Engineer: What surface does the binder cover on this host attachment protein from Aeromicrobium?

Analyst: It lies across the end of a helix, the loop that follows, and a proline on a neighboring helix. All structures here are computed, and every verdict on binding is a prediction from a modeled interface.

Engineer: The target sequence is: MNTGWVLVADSAQARILEYDKHKLEPFKEFVHPESREHGQDLIGNRPNQNQHSMEKTRKGEEHQGLRDEESRKFAKQLSDYLSTAHAQNKFRKIVLVADPRFLGMLRQELSNPVAGCVASSIDKNVVRMNAKELATLVAKG

The starting design, a minibinder of 80 residues, is: SEEEIRRLRKRAAVLAEMLRYAHRNLGEVLAEFEEEIEEAESREDGEEEVEEVRNERRNRLKGIGLAEAELRQVLEKLAQ

A model of the two together, with the target as the first chain:
């Protein structure tokens, strides 16, 4: 009964991998393209934020709120999947790997039983990292 | 609305199928936990592992219980 999973995610995509002896093997992928807003995250260089009008501040806050709402929906989707898999005895321990913002949302959405299965959390944006590199990262953490 | 009812019916089907698998395998899963506990109890350095495995067993049962409660709530909504 030593089945471990690794979830690697950001706000728009995720992979779940399982150990097969010494290797991580991906077996499930998720996408949530609604979390992607074209150019919005990188436009966060805001040279005039300290001096901008109330209207610009509200518009920026509304865009961030919309991205957060979609990200929470995705975190909820992942949490529901993990809860189902845990109840079916598909894993005993799980490592969470996600950027800090999404990791926080995911932790808020996890059921208590699944949260009790989290062996470690790695706050890195490495959703594109291959399985061999991920295994090395997880072994250090 | 018809959309909400459709969503609830899908959620109920997912939970029912998941619980059917979980309940069908529960006896074997619990027996595996008991074997691990007995093995760890037989070792001098096994006390911490015993506590960890007991917590895992408790969490597994709690997770099933939460799914059962959710299914009951979904079915109550559909009956309205």
């Amino acid at each position: 009964m030593n089945t471990g999973w690794v979830l690697v995610a950001d706000s728009a995509q995720a992979r779940i991998l399982e150990y097969d002896k010494h290797k991580l093997e991906p077996f499930k992928e998720f996408v949530h393209p609604e979390s992607r807003e074209h150019g919005q995250d990188l436009i966060g260089n805001r040279p005039n934020q300290n001096q901008h009008s109330m209207e610009k501040t509200r518009k920026g806050e509304e865009h961030q709120g919309l991205r957060d709402e979609e990200s929470r929906k995705f975190a909820k989707q992942l949490s529901d999947y993990l809860s189902t898999a845990h109840a079916q005895n598909k894993f005993r321990k799980i490592v969470l790997v996600a950027d800090p913002r999404f990791l926080g949302m995911l932790r808020q959405e996890l059921s208590n039983p699944v949260a009790g299965c989290v062996a470690s959390s790695i706050d890195k944006n490495v959703v594109r990292m291959n399985a061999k590199e991920l295994a090395t990262l997880v072994a250090k953490g | 609305s018809e959309e909400e009812i459709r969503r609830l019916r899908k959620r109920a089907a997912v939970l029912a199928e998941m619980l059917r698998y979980a309940h069908r395998n529960l006896g074997e899963v619990l027996a595996e936990f008991e074997e691990e506990i007995e093995e760890a109890e037989s070792r001098e350095d096994g006390e911490e592992e015993v506590e960890e495995v007991r917590n895992e067993r408790r969490n597994r049962l709690k997770g099933i219980g939460l799914a059962e409660a959710e299914l009951r709530q979904v079915l109550e909504k559909l009956a309205q």

How do they meet?

Analyst: The binder's first helix sets Met18, Tyr21 and Val29 along the target's Thr84, Ala87, Gln88 and Asn89. Its second helix reaches His86 and Pro113. Binder residues Glu36 and Glu56 form salt bridges with the target's Arg92. Each candidate is compared with the template, the best design so far.

Engineer: What happens with R60K and L66M?

Analyst: Predicted binding is weaker. On the binder's second helix, Lys60 keeps arginine's hydrogen bonds to Asn89 and the backbone of His86 and Phe91, but loses the His86 side-chain bond and the packing on Ala87. Met66 rests on Pro113 as leucine does. Lysine's smaller polar head may be the cost, though the mutations aren't separated.

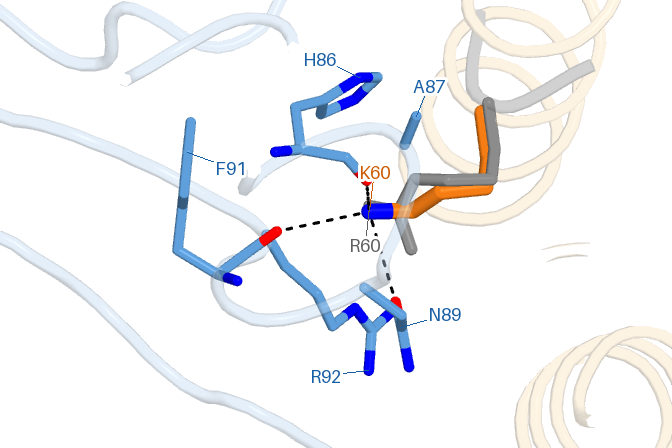
R60K beside the target's His86, Ala87, Asn89, Phe91 and Arg92, with the old side chain gray, the new one orange and target residues blue. Here and below, any dashes link polar atoms that lie close in one sampled model; some don't hold up in repeat predictions, and the text doesn't count them.

Engineer: And Y21N with E32I?

Analyst: That pair is predicted to impair binding severely, and no reliable pose emerges. In the template's first helix, Tyr21 lies against the target's Gln88, while Glu32 only grazes Asn89. Asparagine may be too small to replace the ring, but either mutation could contribute.

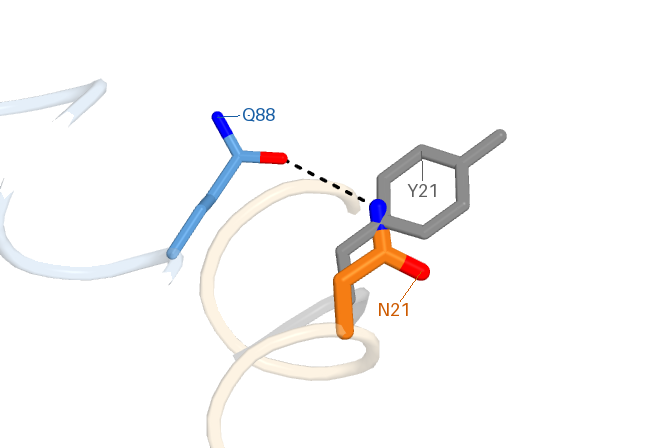
Y21N near the target's Gln88.

Engineer: How about M18K and E32N?

Analyst: This is expected to be a much weaker binder, with no dependable placement on the target. The binder's Met18 covers Thr84, Ala87 and Gln88, and burying a lysine charge there would plausibly be costly. I can't separate that from the change at position 32.

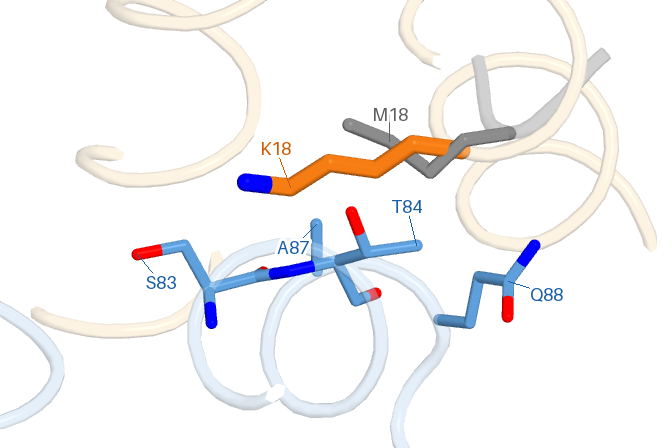
M18K laid onto the template's pose, near the target's Ser83, Thr84, Ala87 and Gln88.

Engineer: What do F33Y and E56Q do together?

Analyst: They underperform badly in silico, leaving the pose uncertain. In the template, Phe33 just brushes the target's Arg92 and Glu56 forms a salt bridge with it. The mutations add a hydroxyl and remove a charge near that arginine, but there are no trustworthy new contacts to show what matters.

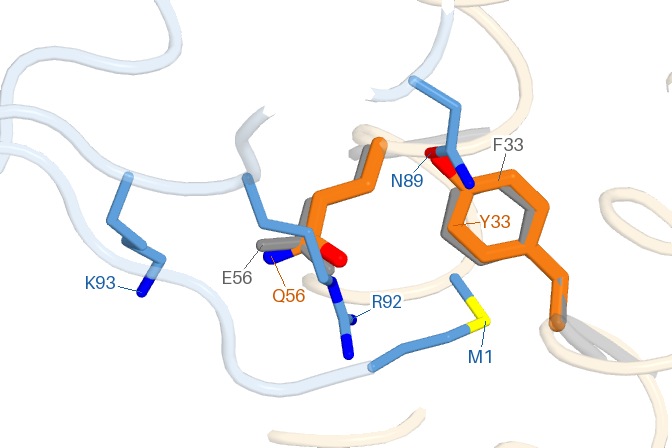
E56Q and F33Y laid onto the template's pose, near the target's Asn89, Arg92 and Lys93.

Engineer: Suppose the only mutation is E32R.

Analyst: It is predicted to impair binding. Glutamate's light touch on the target's Asn89 gives way to an arginine with no stable partner, and the binder's Arg60 loses its His86 side-chain bond and Ala87 packing. I infer that extra positive charge is unwelcome near the target's Arg92.

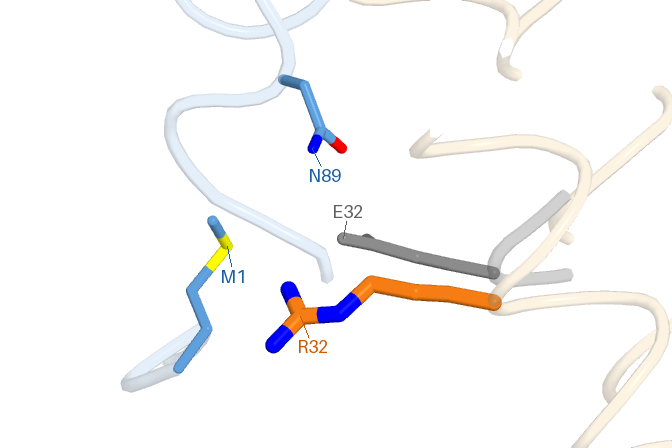
E32R with the target's Met1 and Asn89.

Engineer: What about E56Q alone?

Analyst: Predicted binding is essentially unchanged. Gln56 trades the salt bridge for a hydrogen bond to the target's Arg92 and packs against Arg92 and Lys93. The binder's Tyr21 gains a hydrogen bond to Lys90 and Phe33 settles on Arg92, though Arg60 comes close to that like charge. So E56Q alone doesn't account for its poor showing with F33Y. The template keeps Glu56.

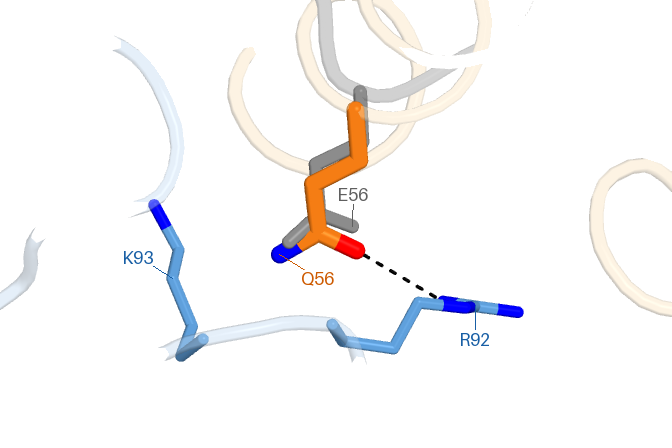
E56Q with the target's Arg92 and Lys93.

Engineer: Where do A22L and E36D lead?

Analyst: To a candidate that underperforms in silico. Asp36 preserves the salt bridge to the target's Arg92. Ala22 hardly reaches Ala87, whereas Leu22 packs on Pro113 in a shifted pose. The binder's Met18 leaves Thr84, Ala87 and Gln88 for Pro113 too. Leucine's bulk may displace the helix, at a cost that new contacts from Asn25 and Phe33 don't repay, but that is unproven.

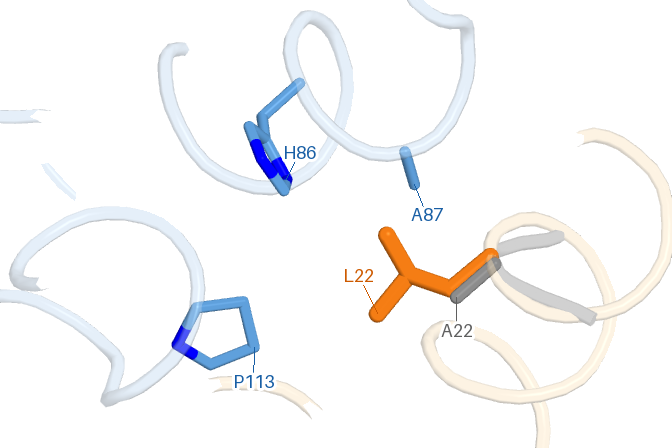
A22L with the old binder laid onto the new pose, near the target's His86, Ala87 and Pro113.

Engineer: And E36M with L66I?

Analyst: Predicted binding is weaker. Met36 lies against the target's Arg92 but cannot form a salt bridge, and Ile66 leaves Pro113, only skimming Asn112. The binder's Tyr21 and Asn25 gain contact with Ala87, while Arg60 loses it and Met18 comes off Thr84 and Gln88. Lost charge pairing or altered packing could be responsible.

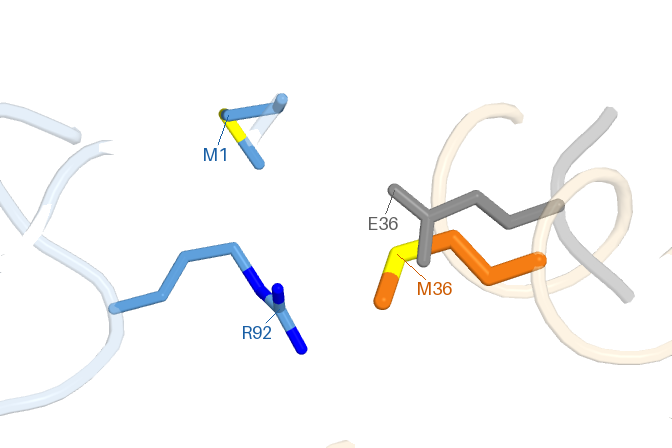
E36M with the target's Met1 and Arg92.

Engineer: What does M18I do?

Analyst: It is predicted to improve binding, and becomes the template. Where methionine spans the target's Thr84, Ala87 and Gln88, isoleucine sits on Ser83 and Thr84, and the pose shifts. The binder's Arg11 gains a salt bridge to Asp80, Val14 packs on Asp80, and Glu17 meets Thr84. Meanwhile Asn59 leaves Pro113, and Arg60 lets go of Ala87 and its bond to Asn89. The shorter, branched side chain seems to let the first helix lie along more of the target's helix.

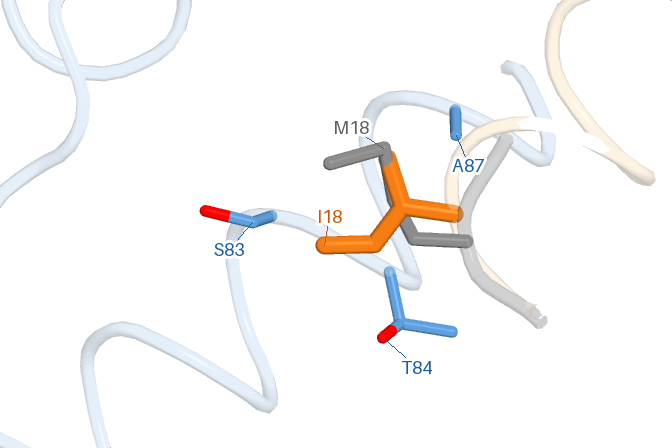
M18I with the old binder laid onto the new pose, near the target's Ser83, Thr84 and Ala87.

Engineer: How does E36D fare on that template?

Analyst: Predicted binding holds level, so Glu36 stays. Aspartate is shorter but still pairs with the target's Arg92, perhaps because the arginine is flexible. This points toward A22L in the earlier pair, although the template differs.

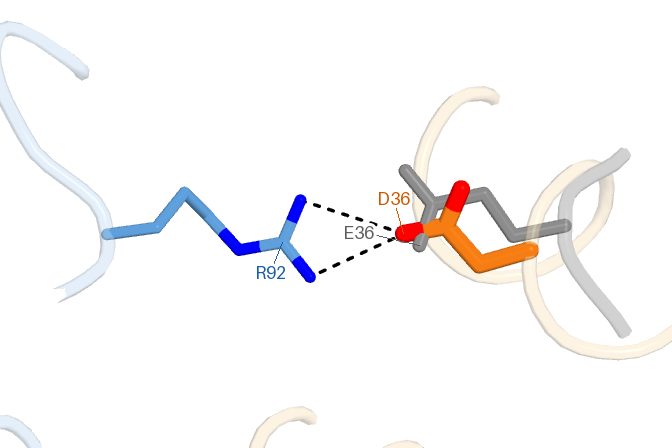
E36D with the target's Arg92.

Engineer: And Y21L?

Analyst: That is expected to be a weaker binder. Tyr21 now covers the target's Thr84, Ala87 and Gln88 and hydrogen-bonds to Gln88. Leucine keeps only the packing on Ala87 and Gln88. The binder's Glu17 also loses Thr84, though Asn25 gains Gln88. Being hydrophobic appears insufficient here without the ring's breadth or its hydroxyl.

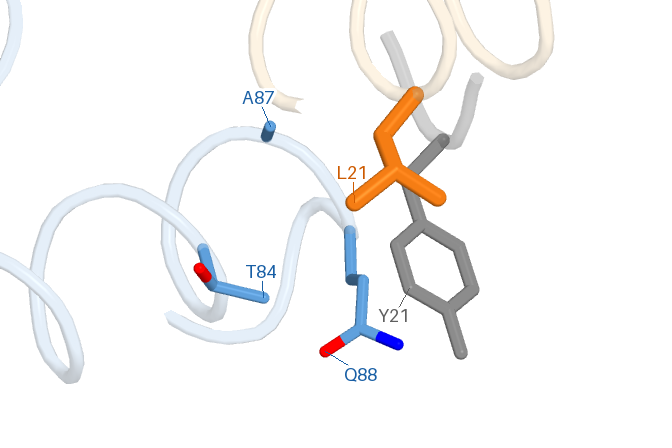
Y21L with the target's Thr84, Ala87 and Gln88.

Engineer: What comes of A22L with R60N?

Analyst: Predicted binding is far weaker, and the binder finds no convincing position. In the template, Arg60 packs on and hydrogen-bonds to the target's His86, while Ala22 sits at the edge of Ala87. Asparagine may fall short and leucine may crowd the interface, but their effects are entangled.

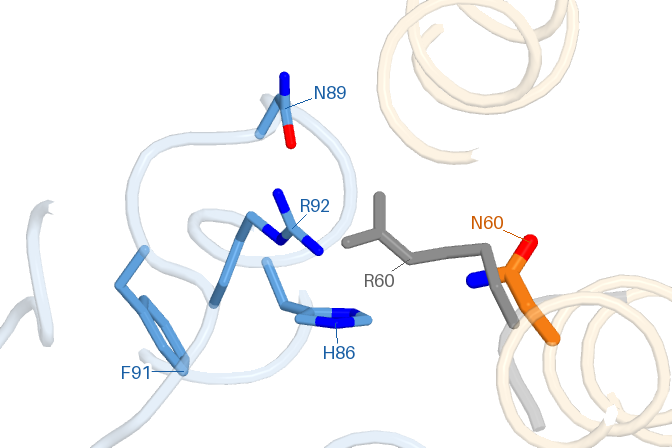
R60N laid onto the template's pose, near the target's His86, Asn89, Phe91 and Arg92.

Engineer: What about E17Q with F33Y?

Analyst: The pair outperforms the template in silico, and both mutations carry forward. Gln17 packs on the target's Thr84 as glutamate does, without the charge. Tyr33 rests against Arg92, which phenylalanine scarcely reaches, and aromatic rings often pair well with arginine. The binder's Glu32 gains a salt bridge to Arg92 and Asn25 packs on Gln88, while Tyr21 loses its Gln88 hydrogen bond and Leu66 leaves Asn112. Neither mutation can take sole credit, and F33Y's earlier result with E56Q suggests that context matters.

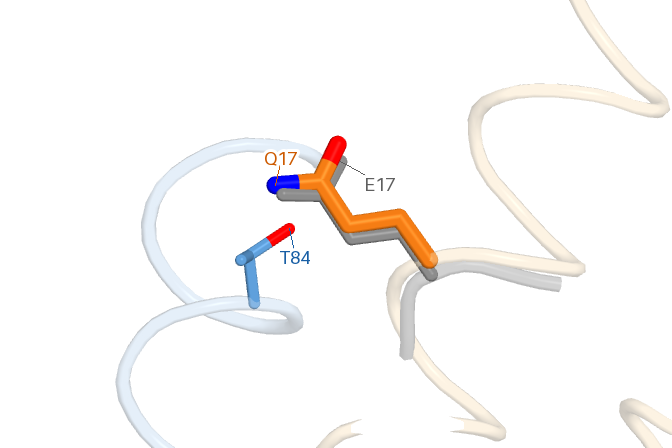
E17Q with the target's Thr84.

Engineer: With Tyr33 in place, what does E36D do?

Analyst: It makes no real difference in silico and isn't kept. The salt bridge to the target's Arg92 persists. Smaller changes seem to cancel: the binder's Asn59 bonds to the Pro113 backbone, Leu66 regains Asn112, Ile18 loses Thr84, and Arg60 moves away from Arg92.

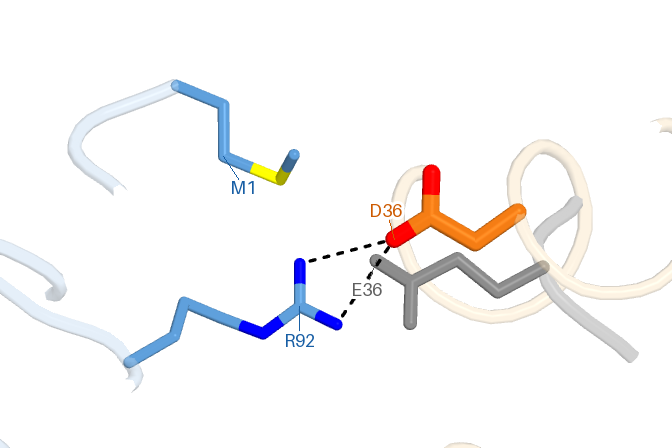
E36D with the target's Met1 and Arg92.

Engineer: And E32L?

Analyst: Predicted binding is about the same, so the template stands. Glu32 hydrogen-bonds to the target's Asn89 and pairs with Arg92, while leucine only brushes Met1 and Arg92. Packing by the binder's Asn25 and Tyr33 also goes. Relief of the like-charge approach between Arg60 and Arg92 may compensate, but the contacts don't fully explain the tie.

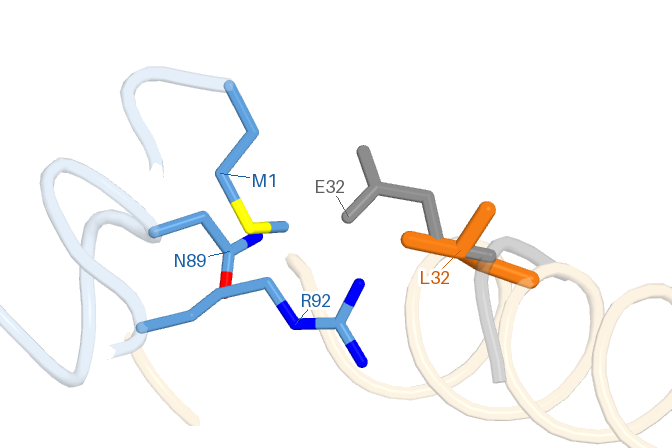
E32L with the target's Met1, Asn89 and Arg92.

Engineer: How does E32T compare?

Analyst: It is expected to bind about as well as the template, which keeps Glu32. Threonine gives up the same polar bonds and hardly reaches the target's Arg92. The binder's Arg11 and Arg60 move clear of the like charges on Lys76 and Arg92. Glu32 looks dispensable, perhaps because Glu36 and Glu56 already serve Arg92.

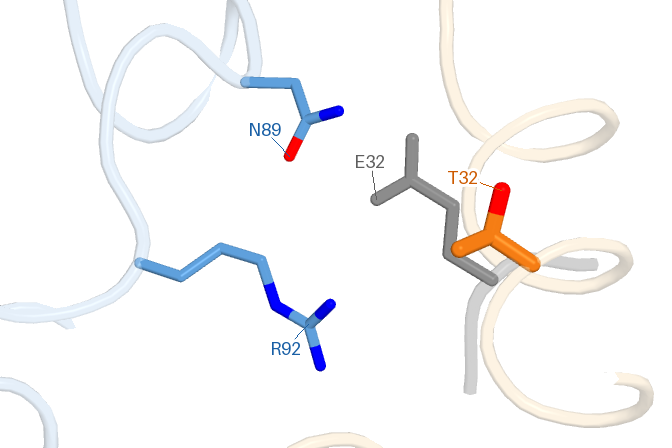
E32T with the target's Asn89 and Arg92.

Engineer: What happens with V29I and R60Y?

Analyst: They are predicted to impair binding sharply, with no credible pose. In the template, Val29 packs on the target's Asn89, and Arg60 bonds to both the backbone and side chain of His86. A rigid tyrosine probably can't reproduce that arrangement, though the larger isoleucine may also interfere.

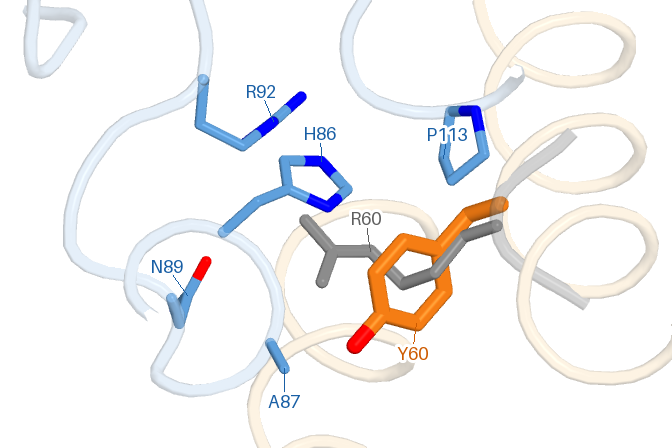
R60Y laid onto the template's pose, near the target's His86, Ala87, Asn89, Arg92 and Pro113.

Engineer: Which design comes out best overall?

Analyst: The one carrying E17Q, M18I and F33Y. Its modeled interface is confident, and its predicted binding is much stronger than the starting design's. Its sequence is: SEEEIRRLRKRAAVLAQILRYAHRNLGEVLAEYEEEIEEAESREDGEEEVEEVRNERRNRLKGIGLAEAELRQVLEKLAQ

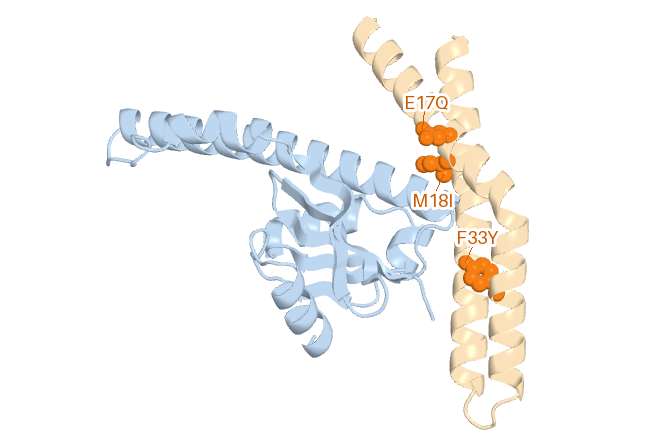
The whole final complex, with the target pale blue, the binder pale orange and the side chains that differ from the start as orange spheres.

Engineer: So what does this target want from a binder?

Analyst: The predictions favor a helix lying along the target from Asp80 to Gln88. On the binder, that means Arg11 and Val14 at Asp80, a compact hydrophobic Ile18 on Ser83 and Thr84, and a broad Tyr21 across Thr84, Ala87 and Gln88. Asn25 bonds to the Ala87 backbone, and Val29 rests on Asn89. Gln17 and Tyr33 are favored as a pair.

At the loop, they favor acidic side chains around the target's Arg92, with either glutamate or aspartate at binder position 36. Glutamine is tolerated at 56 in the starting design, and leucine or threonine at 32 in the final one. Arg60 is worth keeping for its hydrogen bonds to His86, since every candidate replacing it underperforms in silico, though always alongside another mutation.

The predictions argue against leucine in place of Tyr21 and against arginine at 32. On the less certain evidence of paired mutations, they also discourage lysine at 18, asparagine at 21, bulk at 22 and removing the charge at 36.